Changing a minibinder against a PepSY domain-containing protein

The target is a PepSY domain-containing protein from an unclassified Hyphomicrobium.

Target sequence: MHPLFKAFIVAGLAGVLPGPSAADTPSGLADLAGVKGRDGESELLARGYTFHHGAEAKNGKITVWWNGVTQSCVEVLTQDGRYAAITTAPVKECEGDPR

Starting binder sequence: SRERAERQYRFFVRELKEAGFDEGDFVDLFAKLFARRAELKAEGPAAAAALAQVESNIAQVERLLVLYQEDNPGFADRVFPRIRPRIRRAAQ

Structure prediction before any mutation:
Amino acid sequence: MHPLFKAFIVAGLAGVLPGPSAADTPSGLADLAGVKGRDGESELLARGYTFHHGAEAKNGKITVWWNGVTQSCVEVLTQDGRYAAITTAPVKECEGDPR
Amino acid sequence: SRERAERQYRFFVRELKEAGFDEGDFVDLFAKLFARRAELKAEGPAAAAALAQVESNIAQVERLLVLYQEDNPGFADRVFPRIRPRIRRAAQ
């Protein structure tokens, strides 16, 4: 019998799904959820992510980051000075020149 | 294009300043990146992709530091001595 005991884990991940197209947080970055923006940006740069581009958003700021080793494009939403969401973005969002 | 890239770096500098990123943060970040670069160089050709990425990260942080100085005179001059530039030029 498979108790939905994973449900405790599933419930945890389901609690915040605002961005459907890039909903998952890379496991290597989960520890940055909720950190102050300065700490998050320092860690991303130290972990091999380069800043690609950013934009003002209605509720904060979005920054987009590229890691060429893992071939990962990551979008970070910062609200009230803290990392509110960290989600995998389509690789094409990190391709080409920043706008 | 270079103009678009520069606008994005300036956006990022504003973001860092709003987040309170200061001289110590630059010093600590460079120290981590330089240490990682040295490790990767010692690993040889198998680490080439990771080394290229670290070099790219270092270049990006250097660019941010230069832009920080435009809005904060003397900022880079206060950071560079603290990232321990080995006196390697005298040994060249």
């Amino acid at each position: 019998m498979h108790p939905l005991f994973k449900a405790f884990i599933v419930a945890g991940l389901a609690g915040v799904l605002p961005g459907p197209s890039a909903a998952d947080t890379p496991s290597g970055l989960a520890d940055l959820a909720g950190v102050k923006g300065r700490d998050g940006e320092s860690e991303l740069l130290a972990r091999g992510y380069t800043f690609h581009h950013g934009a003002e958003a209605k509720n904060g700021k979005i920054t987009v980051w590229w890691n060429g080793v893992t071939q990962s494009c990551v979008e970070v939403l910062t609200q009230d000075g803290r990392y509110a969401a960290i989600t995998t973005a389509p690789v094409k969002e990190c391709e080409g020149d920043p706008r | 294009s270079r103009e678009r890239a520069e606008r994005q770096y300036r956006f990022f500098v504003r973001e860092l300043k709003e987040a309170g990123f200061d001289e110590g943060d630059f010093v600590d970040l460079f120290a981590k990146l330089f240490a990682r670069r040295a490790e990767l160089k010692a690993e040889g050709p198998a680490a080439a992709a990771a080394l290229a990425q670290v070099e790219s990260n270092i270049a990006q942080v250097e660019r941010l530091l230069v832009l920080y100085q435009e809005d904060n005179p003397g900022f880079a001059d206060r950071v560079f001595p603290r990232i321990r530039p080995r006196i390697r030029r005298a040994a060249q």

Every structure and binding outcome here is a computed prediction, not a measurement.

Problem. Each step is compared with the parent, the best design so far. Binder L29, in helix 2, rests on target L45 and A46. Q53, in helix 3, hydrogen-bonds to the backbone of target G48 and G68. Is L29R with Q53V predicted to improve on the parent?

Solution. No, it is a large step backward, with no reliable docking arrangement. Arginine brings charge to a nonpolar patch, and valine's side chain cannot hydrogen-bond, so either change could be responsible.

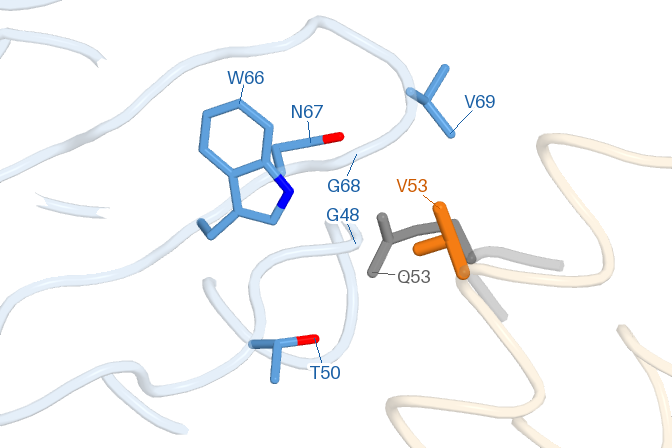
Q53V near target G48, G68 and V69, with the old side chain gray, the new one orange and target residues blue. The close-ups each come from a single predicted structure, whose polar contacts are dashed; some don't hold up in repeat predictions, and the text doesn't count them.

Problem. Binder L16, in helix 1, lies against target E41, and L29 covers target L45 and A46. If L16I and L29H were the only differences from the parent, would predicted binding remain the same?

Solution. No, it would decrease sharply, and the binder's placement becomes uncertain. Polar histidine may suit the nonpolar patch poorly, while isoleucine, branched near its backbone, is less favorable in helices.

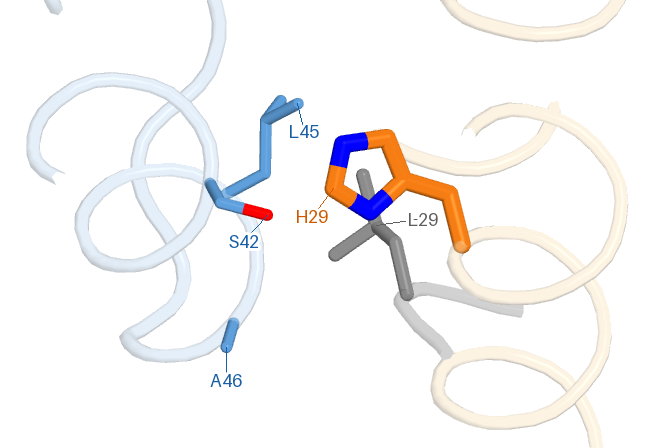
L29H beside target S42, L45 and A46.

Problem. In helix 1, binder R4 forms a salt bridge with target D97 and leans on P98 and R99, while L16 touches target E41. Is the R4K, L16Y variant predicted to bind more strongly?

Solution. No, it appears to bind far more weakly. K4 loses the salt bridge and only grazes target P98 and R99, while Y16 still meets E41. Lysine's shorter reach or tyrosine's bulk may be the cause.

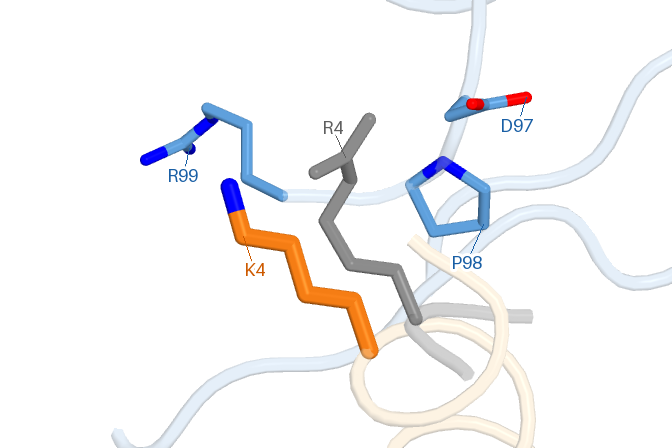
R4K with target D97, P98 and R99.

Problem. Binder D22, in the loop after helix 1, only brushes target R38. Which direction does predicted binding move with D22E?

Solution. Downward. E22 keeps the charge but has no lasting target contact, and the minor contact shifts elsewhere do not explain the decline. Aspartate may support the loop's shape better.

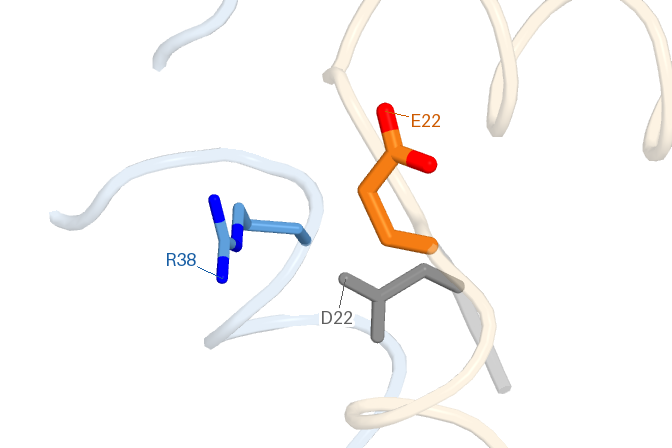
D22E near target R38.

Problem. Binder E18, in helix 1, forms a salt bridge with target K61, and L29 sits on target L45 and A46. Would you expect E18A with L29G to destabilise the complex?

Solution. Yes, it is likely much less stable, and no dependable binding arrangement emerges. Alanine removes the charge, while glycine removes a nonpolar side chain and may loosen helix 2. Their effects cannot be separated.

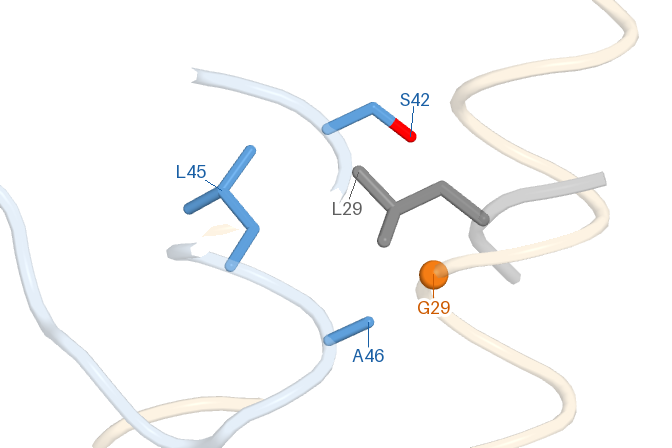
L29G with target S42, L45 and A46.

Problem. Binder R7, in helix 1, scarcely reaches target R99. Evaluate how R7F affects predicted binding compared with the parent.

Solution. It probably matches the parent, which is retained. F7 finds no consistent partner on the target, suggesting that this position contributes little to the interface.

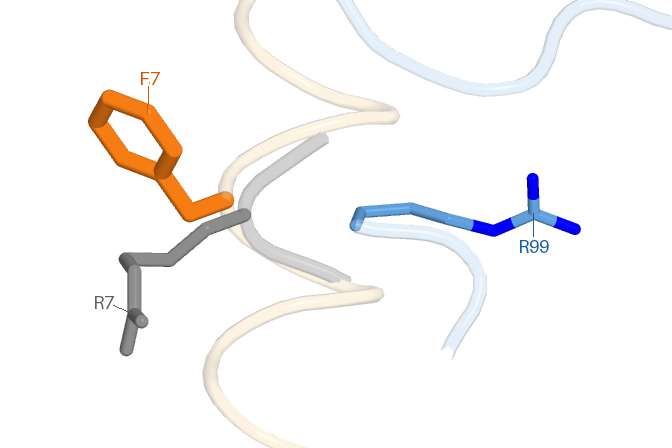
R7F near target R99.

Problem. Binder A19, in helix 1, touches target R38, and L29 lies over target L45 and A46. Is A19N with L29Y predicted to be an improvement on the parent?

Solution. No, it is a major step backward. N19 hydrogen-bonds to target E41, and Y29 keeps L45 but loses A46. In helix 3, binder N57 loses target G48 and Y49, and V61 loses L45. The larger ring may displace that helix, though A19N could also contribute.

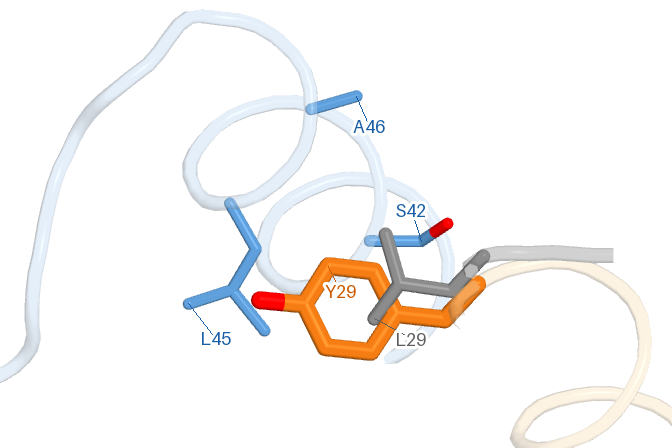
L29Y beside target S42, L45 and A46.

Problem. In helix 1, binder F11 lies along target G54, A55 and E56, while F12 contacts target E41, L45, F51 and W65. With F11W and F12L as the only differences, would predicted binding remain the same?

Solution. No, it would increase, and this variant becomes the parent. W11 spreads across target F51, G54, A55, K61 and T63, while L12 touches only F51. The broad tryptophan ring plausibly covers the strands better, with the smaller leucine making room, but neither change is tested alone.

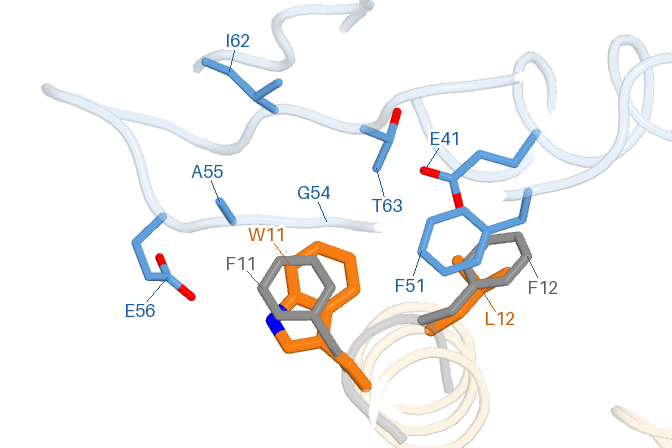
F11W and F12L near target E41, F51, G54, A55 and T63.

Problem. Binder A5, in helix 1, grazes target P98. L33, in helix 2, now only lightly touches target L45 and A46. Is the A5Y, L33V variant predicted to bind more strongly?

Solution. No, it appears to bind more weakly. Y5 rests on target D97 and P98, and V33 on A46, but helix 3 rearranges its contacts. Binder N57 loses its hydrogen bond to target Y49, and V61 leaves L45. That reshuffling may outweigh the gains.

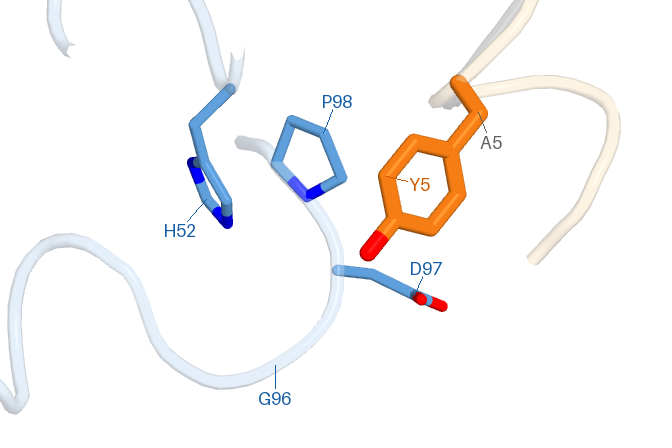
A5Y with target H52, D97 and P98.

Problem. Binder A5 is just within reach of target P98, and L16 rests against target E41. Which direction does predicted binding move with A5W and L16D?

Solution. Nowhere; it stays about flat, and the parent stands. W5 lies against target H52, D97 and P98 and hydrogen-bonds to D97, while D16 puts negative charge near target E41. A gain and a repulsion may cancel, or both may matter little.

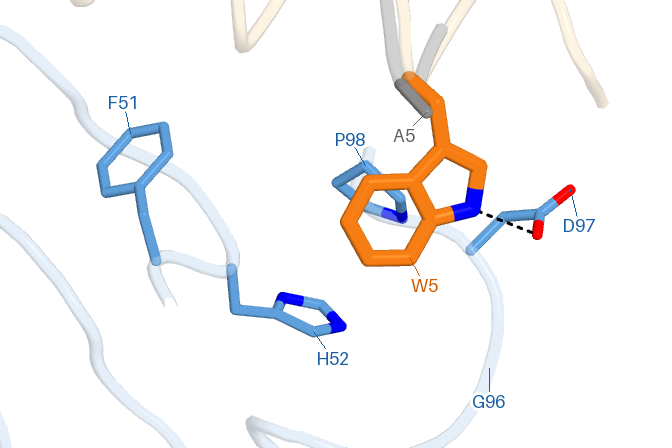
A5W with target H52, D97 and P98.

Problem. Binder L12 touches target F51. N57, in helix 3, sits against target G48 and hydrogen-bonds to the backbone of L45 and Y49. Would you expect L12Y with N57F to destabilise the complex?

Solution. Yes, it is likely destabilised severely, leaving no trustworthy placement for the binder. Phenylalanine cannot replace asparagine's hydrogen bonds, and tyrosine may crowd the neighboring W11.

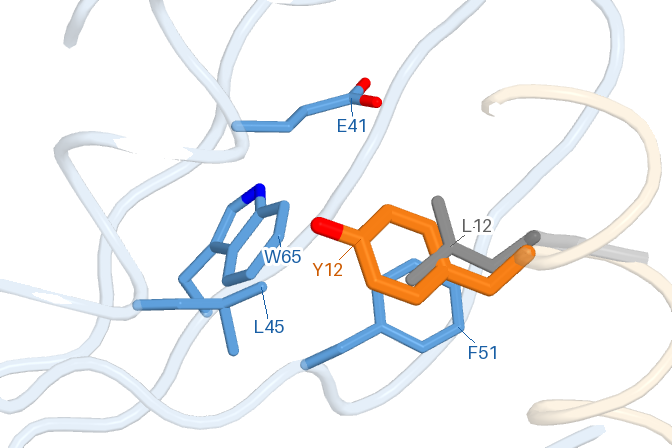
L12Y near target E41, L45, F51 and W65, with the variant overlaid on the parent's pose.

Problem. Binder A5 makes only glancing contact with target P98. Evaluate how A5R affects predicted binding compared with the parent.

Solution. It probably performs about as well, so the parent is kept. R5 settles on no target residue, consistent with a position at the rim of the interface.

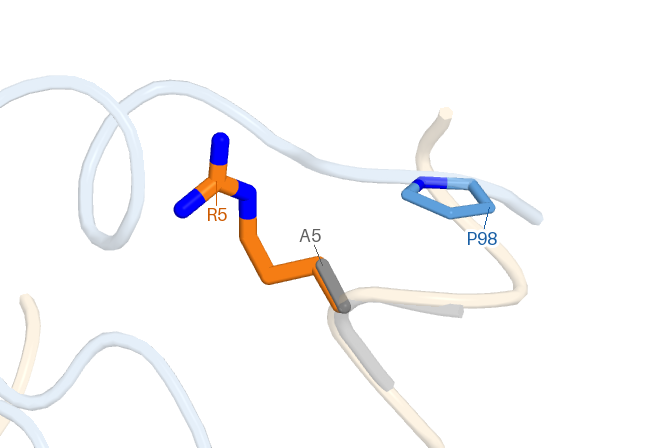
A5R near target P98.

Problem. In this parent, binder R4 leans on target P98, and L12 on target F51. Is R4F with L12M predicted to be an improvement?

Solution. No, it falls far behind. F4 only skims target H53, and binder Q8 also loses P98. M12 reaches target E41, F51 and W65, so wider contact there does not ensure a better design. Weaker anchoring near P98 is one possible cause.

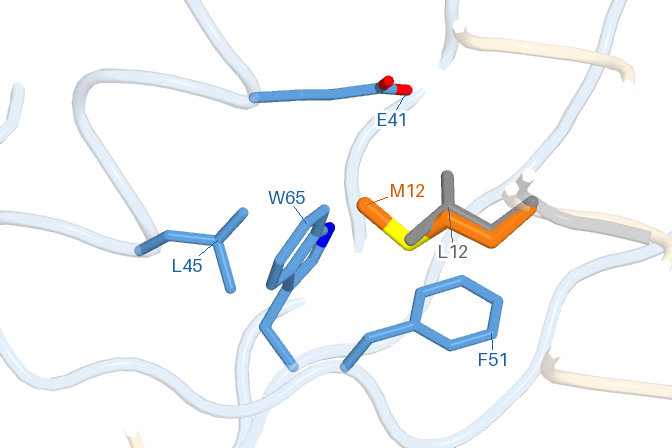
L12M with target E41, L45, F51 and W65.

Problem. Binder E15, in helix 1, now touches target K61 and sits near the like charge of E56. Binder N72, in a loop, has no regular target contact. If E15Q and N72E were the only differences, would predicted binding remain the same?

Solution. No, it would increase, and both changes pass into the new parent. Q15 rests on target K61 and hydrogen-bonds to it, while E72 stays clear of the target. A neutral amide plausibly relieves the repulsion from E56, although an indirect effect of N72E cannot be excluded.

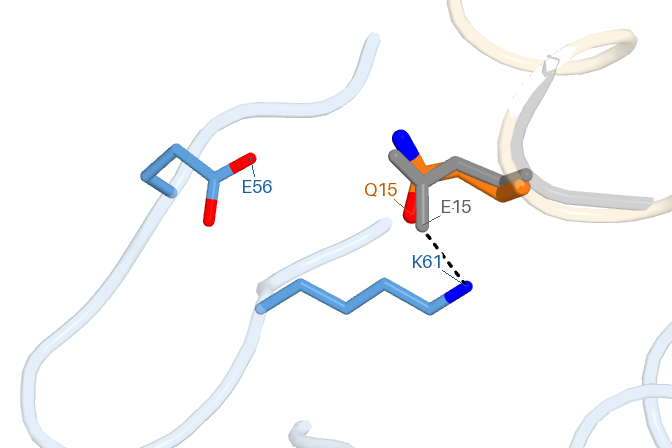
E15Q with target E56 and K61.

Problem. Binder A19, near the end of helix 1, touches target R38. Is the A19E variant predicted to bind more strongly?

Solution. Yes, it appears to, and it becomes the parent. E19 lies against target G37 and R38, hydrogen-bonds to the R38 backbone and forms a salt bridge with K61. These polar contacts seem to outweigh the nearby negative charge of target E41.

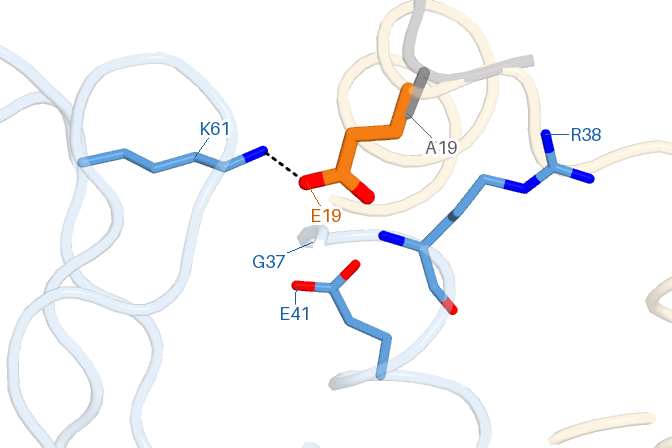
A19E among target G37, R38, E41 and K61.

Problem. Binder E19 bridges the target's R38 backbone and K61 while touching G37. Which direction does predicted binding move with E19I?

Solution. Steeply downward, so E19 stays. I19 still touches target G37 and R38, but its hydrogen bond and salt bridge are gone. This suggests that glutamate's polar interactions matter more than simply filling the space.

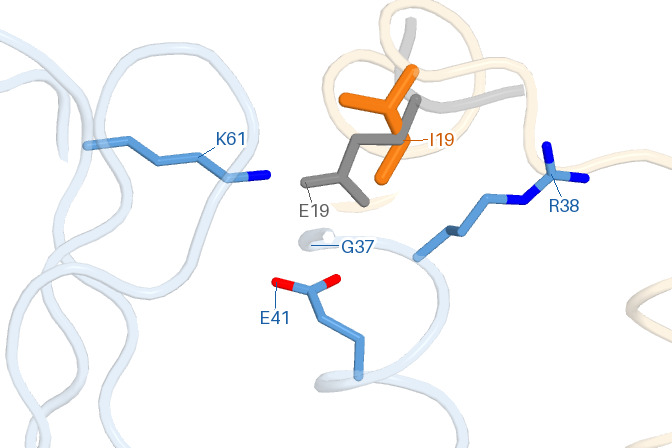
E19I among target G37, R38, E41 and K61.

The best design carries F11W, F12L, E15Q, A19E and N72E. It is predicted to bind far better than the starting design, with a confidently modelled interface.

Final binder sequence: SRERAERQYRWLVRQLKEEGFDEGDFVDLFAKLFARRAELKAEGPAAAAALAQVESNIAQVERLLVLYQEDEPGFADRVFPRIRPRIRRAAQ

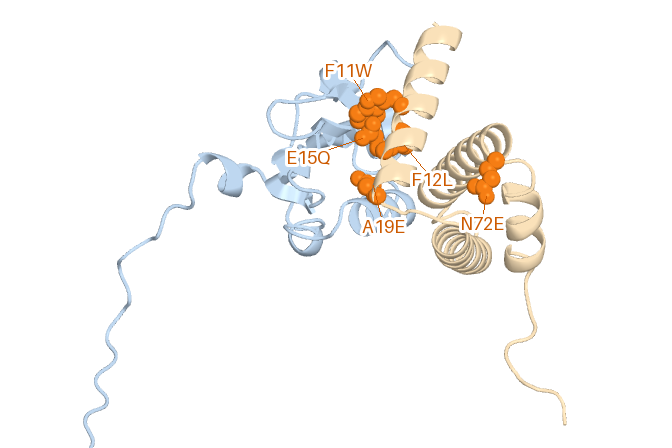
The whole final complex, with the target pale blue, the binder pale orange and side chains that differ from the start as orange spheres.

On binder helix 1, the predictions favor a broad aromatic at 11 over the target's strands, paired with leucine at 12 against target F51. They favor a neutral hydrogen-bonding side chain at 15 and glutamate at 19, both engaging target K61. The evidence is clearest at 19, where single changes place glutamate above alanine and isoleucine.

They also favor keeping binder L29 on target L45 and A46, and the amides Q53 and N57 on the target backbone around G48. Every variant altering these fares much worse, as do those replacing binder R4, though each includes a second change. Binder Q8 and Q60 add backbone hydrogen bonds, and D25 and K32 pair with target R38 and E43, but none of these is varied.

Binder positions 5 and 7 offer no predicted gain from the replacements tried, and position 22 does better as aspartate than as glutamate. The predictions argue for avoiding a nonpolar residue at 19, and for caution with charge or rings at 29 and with any change that strips helix 3 of its hydrogen bonds to the target backbone.